Fitting a small helical binder to a RusA family endonuclease

The site on this RusA family crossover junction endodeoxyribonuclease from Abiotrophia defectiva posed a mixed chemical problem. Its strands and loops offered nonpolar side chains beside backbone groups able to hydrogen-bond, with charged residues nearby. A 70-residue minibinder had to cover the oily patches without stranding polar groups. All structures and outcomes here were predicted by computation, and none was measured.

Target sequence: MTAGAVTIMGPCIPKGRPRLSYYGRVFTPDRTKKYETLVAETVRPYVKEPLTGGLALTIEVIKAPPVSWSKKRRREAQELGLFNAKRPDLDNYTKSILDGLNGVLYKDDAQVSKITVSKRYGAFDCVIVSWEEVAHAG

Starting binder: QLSFVERSARIFKDGITVNDGEGEEALIELLREAARMSRETALALLRQNMPPQQAENFVKSAKKLLKAEQ

This is the structural model for those sequences.
Amino acid sequence: MTAGAVTIMGPCIPKGRPRLSYYGRVFTPDRTKKYETLVAETVRPYVKEPLTGGLALTIEVIKAPPVSWSKKRRREAQELGLFNAKRPDLDNYTKSILDGLNGVLYKDDAQVSKITVSKRYGAFDCVIVSWEEVAHAG
Amino acid sequence: QLSFVERSARIFKDGITVNDGEGEEALIELLREAARMSRETALALLRQNMPPQQAENFVKSAKKLLKAEQ
């Protein structure tokens, strides 16, 4: 069974809403596309070709607390290690990671049978992506 | 005595995660070291172990960490 993990430095950029251009075209914001490319390039050296089996993914989004908070408040946030899991952004973080992995880690996101996603404070911004192949039923 | 490049390779090539205390401390120390380098020196060393945009993000995180610790 194949398993791996990568650390992607920098803030996770959530999937932005599609926007209309001046002429009515739908487009994806450049920073979302740039982040998806970063995800792809970070993972590509670990996977010579897209995996073909079922996959379980773990995504851990780590955010540095705002620099405007007191040092005490920042340390407490880091030590608690938990965020409000109901923030609307978590699914958009997941979407940007999945889109960045598509065609690199796997051929089709239908291969992903399980996703575990969390968001917590830490000392710096990063995303940890882990994967493992799961056994086939037949 | 591992060099900066060797220690960063453990995380970014060997896949040591930073979600435990020892891994997180190791990465924090690398960020502090990078913040004391010139941008060009830090990028040259980091690019040995990671894609260019990853290295840029590393240096940005290092400077933010230094600001937060001041």
């Amino acid at each position: 069974m194949t398993a791996g993990a990568v650390t992607i430095m920098g803030p996770c950029i959530p999937k932005g809403r599609p926007r209309l251009s001046y002429y009515g075209r739908v487009f994806t914001p450049d920073r979302t596309k740039k982040y998806e490319t970063l995800v792809a390039e970070t993972v590509r050296p670990y996977v010579k070709e897209p995996l073909t089996g079922g996959l379980a993914l773990t995504i851990e989004v780590i955010k540095a607390p705002p620099v405007s908070w007191s040092k005490k408040r920042r340390r407490e946030a880091q030590e608690l290690g938990l965020f409000n899991a109901k923030r609307p952004d978590l699914d958009n973080y997941t979407k940007s990671i999945l889109d960045g992995l598509n065609g690199v880690l796997y051929k089709d996101d239908a291969q992903v049978s399980k996703i575990t996603v969390s968001k917590r404070y830490g000392a710096f911004d990063c995303v940890i992506v882990s994967w493992e192949e799961v056994a086939h039923a037949g | 005595q591992l060099s900066f490049v060797e220690r960063s390779a453990r995380i970014f090539k060997d896949g040591i995660t930073v979600n435990d205390g020892e891994g997180e401390e190791a990465l924090i120390e690398l960020l502090r070291e990078a913040a004391r380098m010139s941008r060009e020196t830090a990028l040259a060393l980091l690019r040995q172990n990671m894609p260019p945009q990853q290295a840029e993000n590393f240096v940005k995180s290092a400077k933010k960490l230094l600001k937060a610790e001041q």

Each round altered the reference, meaning the best design so far. Substituted residues belonged to the binder, and the residues they touched belonged to the target.

1. The first round put isoleucine in place of Lys13, methionine in place of Leu27 and glutamate in place of Lys64. These had respectively grazed Tyr46, rested on Phe124 and formed a salt bridge with Asp125. Relative to the reference, the variant was predicted to be a far poorer binder. It could not be docked reliably, so charge repulsion from Asp125 was only one possible cause.

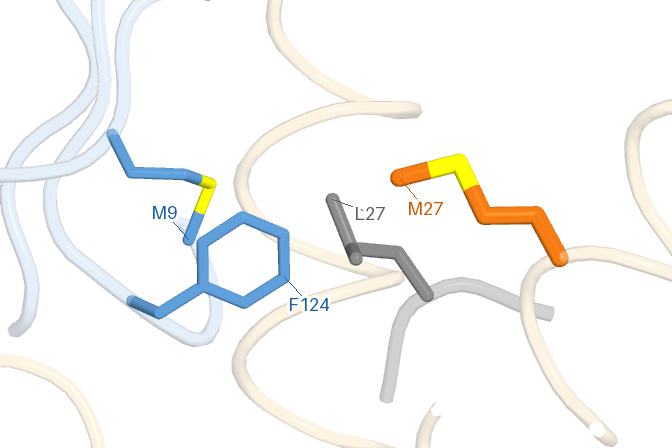
Methionine in place of Leu27, overlaid on the earlier pose near Met9 and Phe124, with the old side chain gray, the new orange and target residues blue. Each close-up shows one of several predicted models, with close polar atoms joined by dashes; only those that persist from model to model count as bonds in the text.

2. Phenylalanine came in place of Glu24, which had skimmed Ala123 from helix 2, and leucine in place of Gln53, which had met Leu38 from helix 4. Afterward, predicted affinity rose, and this became the reference. The ring lay against Ile62 and Phe124, and the leucine against Lys34 and Leu38. Added nonpolar contact, from either substitution or both, probably outweighed losing the binder's Lys64 salt bridge.

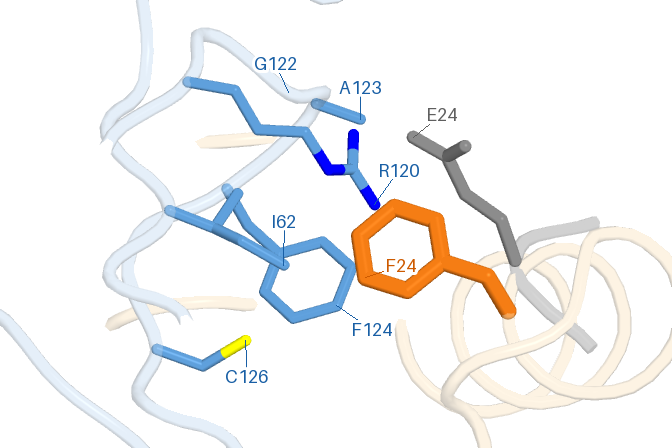
Phenylalanine in place of Glu24, among target residues including Ile62 and Phe124.

3. Proline went in place of Val18, a loop residue on Thr7 and Ile128, and alanine in place of Ile28, which had covered Ala123 and Phe124. Glutamine also went in place of Asn57, which had touched Gly10 and hydrogen-bonded to the Met9 backbone. Here predicted binding rose, and all three were carried forward. Proline met Thr58, Ile128 and Ser130, alanine kept Phe124, and glutamine gave up the hydrogen bond but reached Leu38. Proline may have stiffened the loop, though no substitution could be credited alone.

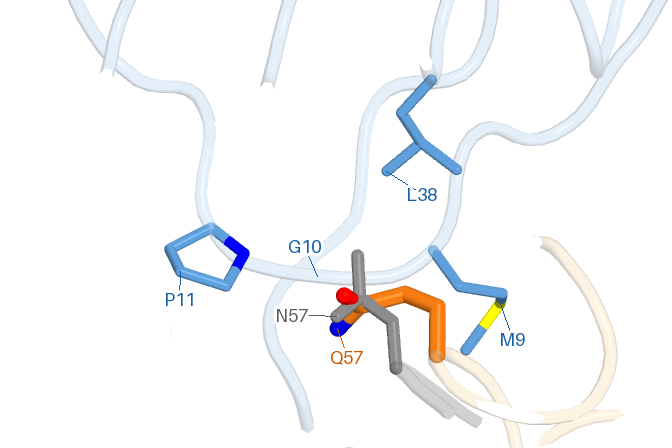
Glutamine in place of Asn57, near target Met9, Gly10 and Leu38.

4. Phenylalanine was tried in place of Leu31, which had touched Met9 and Phe124 from helix 2. This variant was predicted to bind far more loosely. The ring kept both partners, so the contacts offered little explanation; it may have been too bulky for the space.

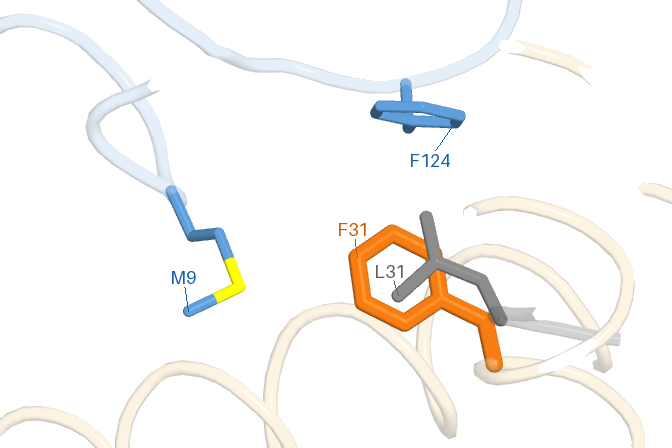
Phenylalanine in place of Leu31, beside target Met9 and Phe124.

5. Serine went in place of Thr17, a loop residue brushing Ala5 and Ile128. When introduced, it impaired predicted binding. Only the faint contact with Ile128 remained, suggesting that threonine's methyl group had helped with packing or loop shape.

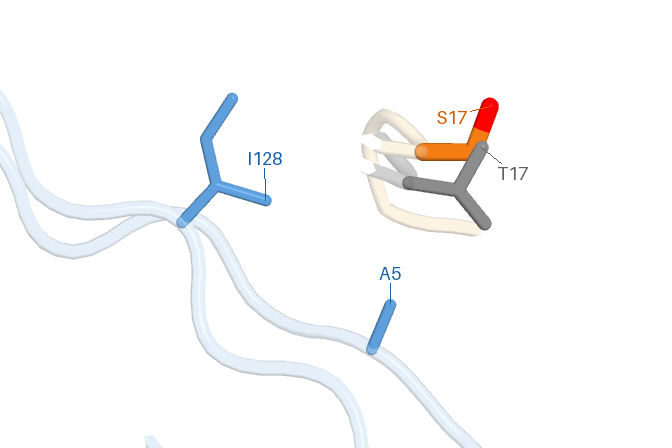
Serine in place of Thr17, near target Ala5 and Ile128.

6. Phenylalanine stood in place of Lys13, which had grazed Tyr46 from helix 1. Relative to the reference, this made a poorer binder in the model. The new residue hydrogen-bonded to Tyr46 through its backbone, but the ring found no steady packing, perhaps leaving it exposed to water.

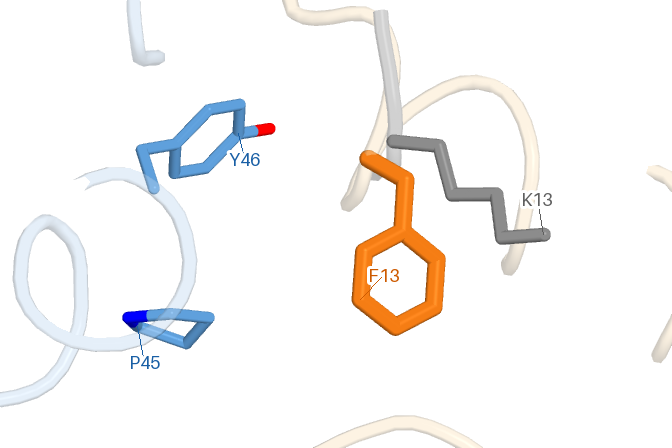
Phenylalanine in place of Lys13, near target Pro45 and Tyr46.

7. This round combined valine in place of Ala28, phenylalanine in place of Leu31 and glutamine in place of Lys64. The first two positions had contacted Phe124, Leu31 had also met Met9, and the lysine had again been paired with Asp125. After these substitutions, computed affinity fell steeply. Valine hardly reached Phe124, phenylalanine kept both partners, and glutamine hydrogen-bonded to Asp125. Given round 4, the phenylalanine could have sufficed to cause the loss.

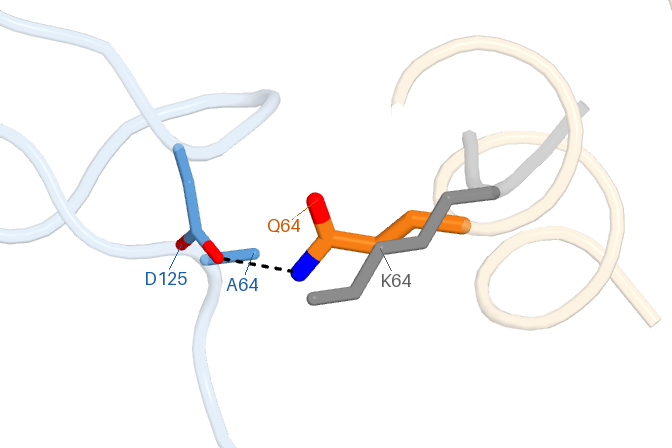
Glutamine in place of Lys64, with target Ala64 and Asp125.

8. Two loop positions changed: leucine in place of Gly15, which had skirted Ala5 and Tyr46, and serine in place of Pro18, which had met Thr58, Ile128 and Ser130. Here predicted binding dropped. Leucine reached Thr7, but serine held no lasting contact. Losing either glycine's flexibility or proline's packing might have been responsible.

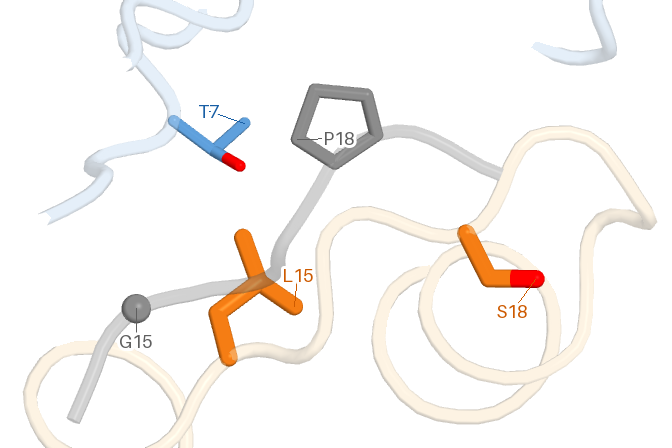
Serine in place of Pro18 and leucine in place of Gly15 near target Thr7, with the old binder overlaid on the new pose.

9. Tryptophan went in place of Phe24, then on Ile62, Gly122 and Phe124, and histidine in place of Gln54, which had touched Thr42 and hydrogen-bonded to the Glu41 backbone. The pair was predicted to loosen binding. Tryptophan extended to Cys126 and Ile128, but the binder's Ala28 left Phe124, and histidine kept only Thr42. Crowding or the lost hydrogen bond could have been the cost.

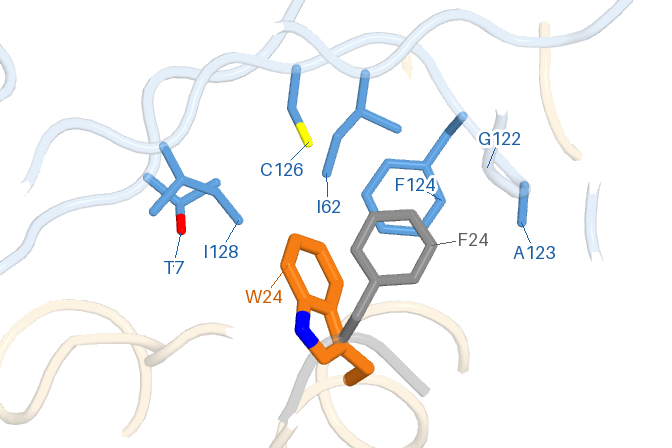
Tryptophan in place of Phe24, near target Ile62, Phe124, Cys126 and Ile128.

10. Asparagine was tried in place of Gln54, the helix 4 residue on Glu41 and Thr42. Its introduction improved predicted binding, giving a new reference. The shorter amide hydrogen-bonded to the backbone of Thr7 and Met9 and nestled against Met9 and Leu38. The binder's Phe58 also met Met9, although its Lys64 salt bridge lapsed. A closer fit against this strand was the likely benefit.

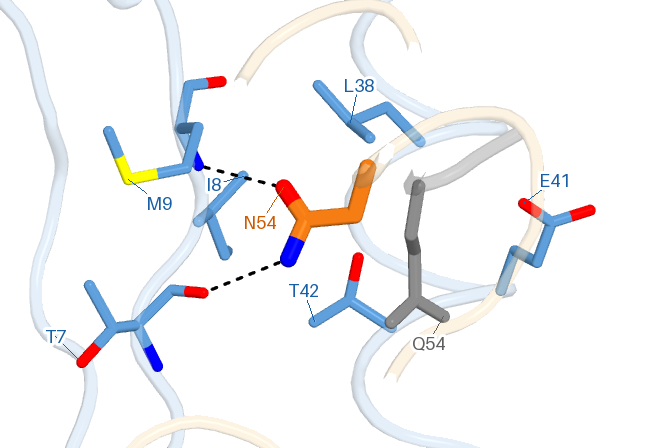
Asparagine in place of Gln54, among target residues including Thr7, Met9 and Leu38.

11. Asparagine came in place of Asp14, tyrosine in place of Phe24 and alanine in place of Glu69. The aspartate had brushed Tyr46, the ring had lain on Ile62, Arg120 and Ile128, and the glutamate had lacked a steady partner. Relative to the reference, the predicted binder was much poorer. No dependable pose emerged, so burial of tyrosine's hydroxyl in a nonpolar patch remained a conjecture.

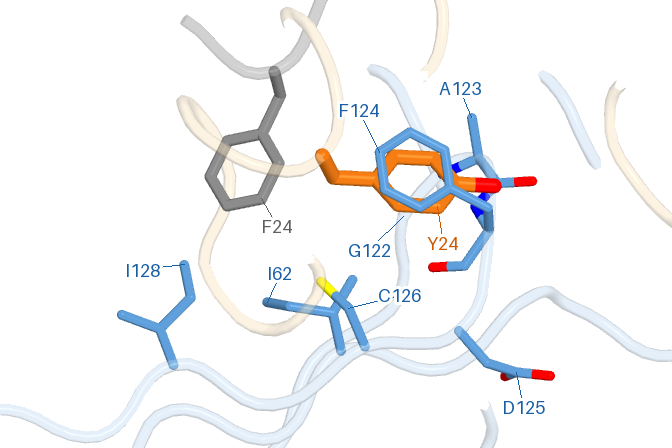
Tyrosine in place of Phe24, overlaid on the earlier pose near target Ile62, Phe124 and Ile128.

12. Methionine went in place of Leu53, which had rested on Thr37, Leu38 and Glu41 of a target helix. Afterward, predicted affinity was roughly level, and the reference stood. Methionine kept Thr37 and Leu38, apparently supplying comparable packing.

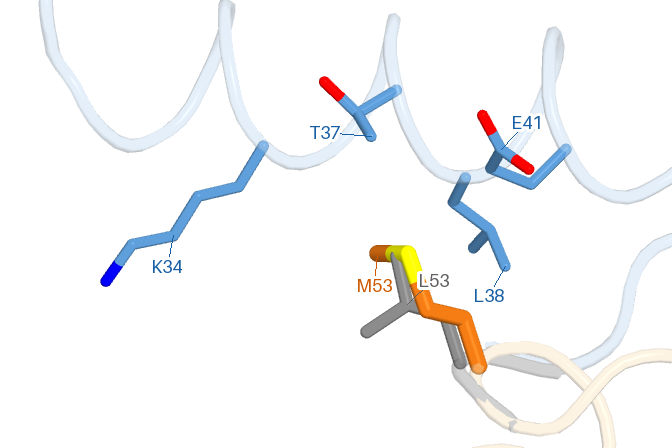
Methionine in place of Leu53, beside target Thr37, Leu38 and Glu41.

13. Isoleucine went in place of Leu65, which had leaned on Ala123 from helix 4. Here predicted binding held about steady, and leucine stayed. Isoleucine only skimmed Ala123 and Phe124, so close packing at this spot probably mattered little.

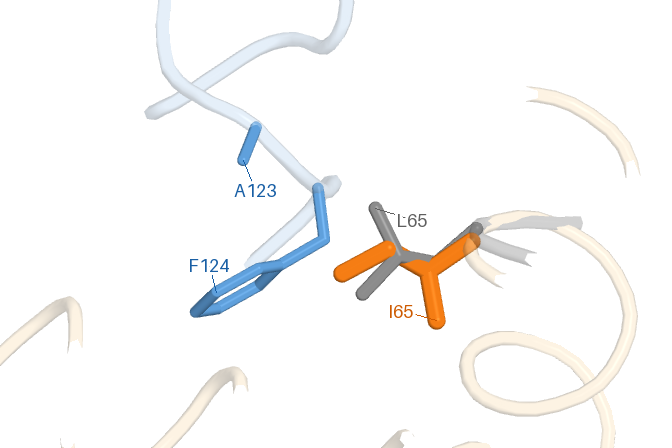
Isoleucine in place of Leu65, near target Ala123 and Phe124.

14. Methionine was tried in place of Asn54, the hydrogen-bond partner of the Thr7 and Met9 backbone. The variant was predicted to bind about as tightly as the reference, which was retained. Methionine lay against Ile8, Met9, Leu38 and Thr42, and the binder's Lys64 salt bridge returned. These gains seemed to offset the lost hydrogen bonds.

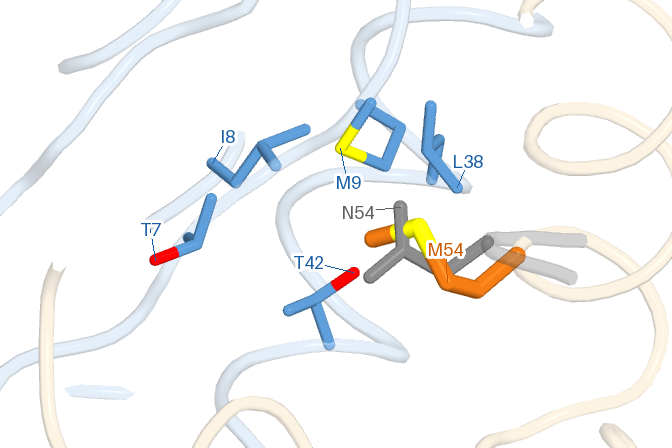
Methionine in place of Asn54, among target Ile8, Met9, Leu38 and Thr42.

15. Lysine came in place of Leu27, the helix 2 residue on Phe124. Once introduced, it severely impaired predicted binding. Lysine touched Thr7 and Phe124, but the binder shifted and its Phe12 left Thr7 and Met9. A long, charged side chain probably fitted this nonpolar surface badly.

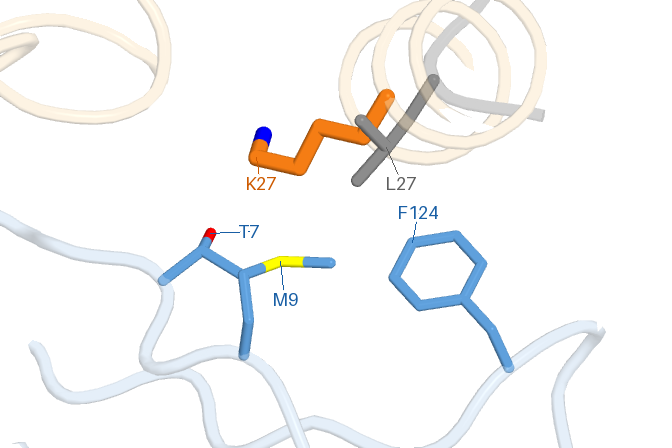
Lysine in place of Leu27, near target Thr7, Met9 and Phe124.

16. Glutamate went in place of Pro18, then on Ile128, and asparagine in place of Leu53, on Thr37, Leu38 and Glu41. Relative to the unchanged reference, this made a roughly equivalent binder in the model, and neither was kept. Glutamate met Thr58 and Glu60, and asparagine hydrogen-bonded to Glu41. Both positions seemed to tolerate polar residues that found partners, though opposing effects might have cancelled.

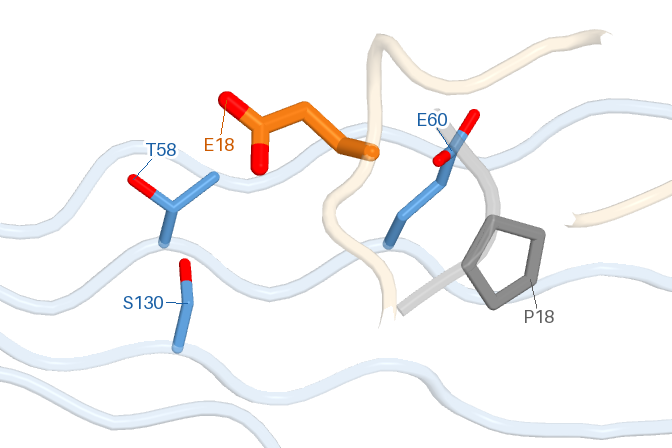
Glutamate in place of Pro18 near target Thr58, Glu60 and Ser130, with the old binder overlaid on the new pose.

17. Glycine went in place of Lys13, whose backbone had bonded to Tyr46, and phenylalanine in place of Leu53, on Thr37, Leu38 and Glu41. Afterward, predicted affinity fell sharply. Glycine kept the bond, the ring touched only Thr37, and the binder's Phe12 lost Thr7 and Met9. Glycine may have loosened helix 1, or the ring may have fitted poorly.

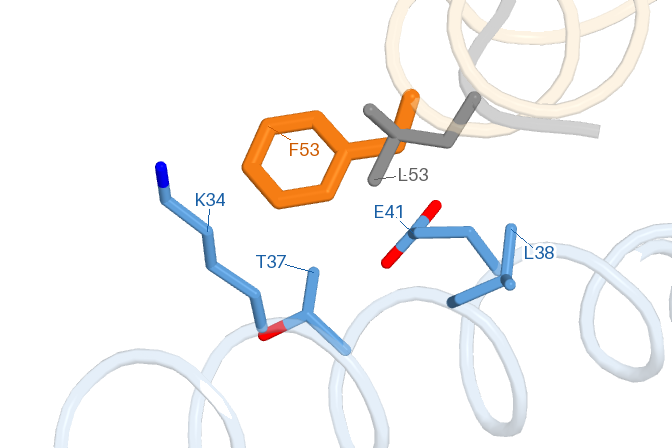
Phenylalanine in place of Leu53, near target Thr37, Leu38 and Glu41.

18. Helix 4 received valine in place of Gln57, on Met9, Gly10 and Leu38, and glycine in place of Ala68, whose backbone had bonded to Arg74. Here predicted binding declined. Valine lost Gly10, while glycine kept the bond. Both are weaker helix formers than the residues they replaced, which might explain the decline.

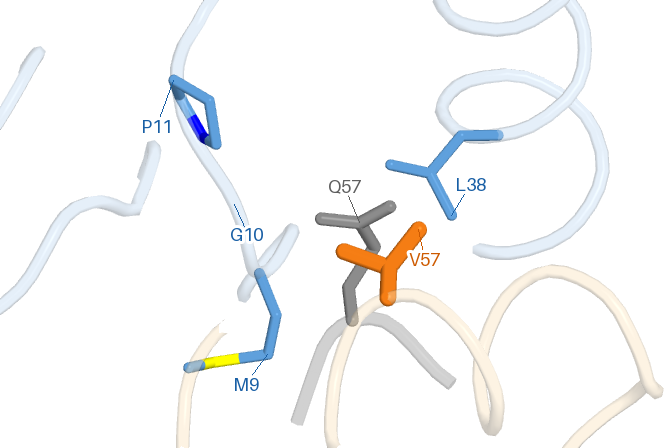
Valine in place of Gln57, near target Met9, Gly10 and Leu38.

19. Methionine was tried alone in place of Leu27, on Phe124. The variant was predicted to bind more loosely. Methionine added Thr7 and Met9, but the binder's Phe12 and Asn54 both lost their links to Thr7. As with lysine, a longer side chain seemed to disturb its neighbours.

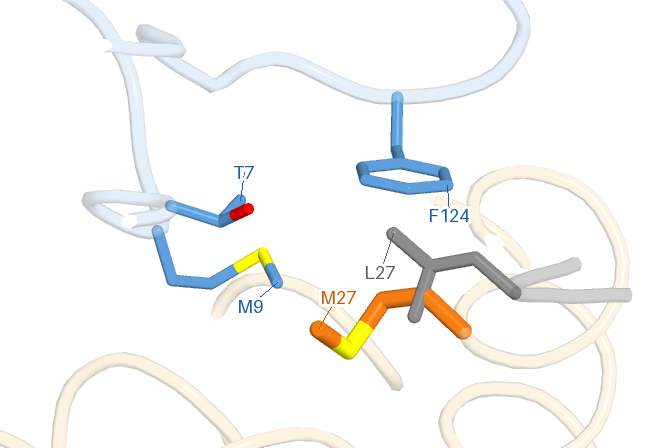
Methionine in place of Leu27, with target Thr7, Met9 and Phe124.

The best design came from round 10. It carried Pro18, Phe24, Ala28, Leu53, Asn54 and Gln57, and was predicted to bind far better than the start, with a confidently modelled interface.

Final binder: QLSFVERSARIFKDGITPNDGEGFEALAELLREAARMSRETALALLRQNMPPLNAEQFVKSAKKLLKAEQ

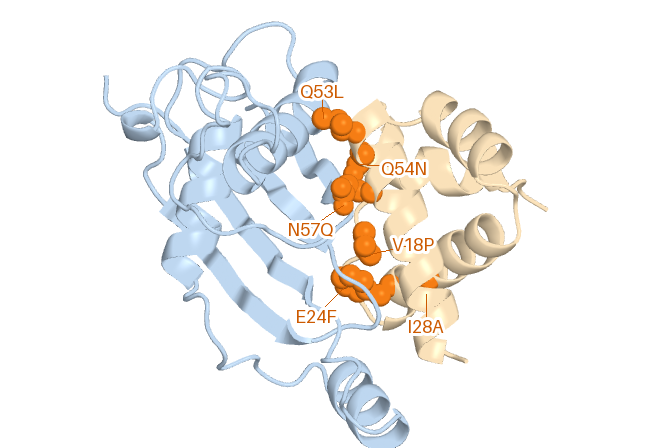
The final complex, target pale blue and binder pale orange, with side chains differing from the start as orange spheres.

The predictions favored well-fitted nonpolar cover for the target's Met9, Phe124, Ile62 and Ile128. On the binder, that meant leucines at 27 and 31, with phenylalanine at 24 and alanine at 28, although those two arrived alongside other substitutions. The binder's Phe12 and Phe58, never varied, also covered Met9, and its loop fared better with threonine than serine at 17. Facing the target's Thr7 to Met9 strand, binder position 54 favored either asparagine for backbone hydrogen bonds or methionine for packing. Position 53 accepted leucine or methionine against the target's Leu38, while the salt bridge to Asp125 appeared dispensable.

The predictions argued against longer or charged residues at binder position 27 and against phenylalanine at 13 or 31. Less certainly, since other substitutions accompanied them, they disfavored tyrosine or tryptophan at 24, phenylalanine at 53 and new glycines in helices.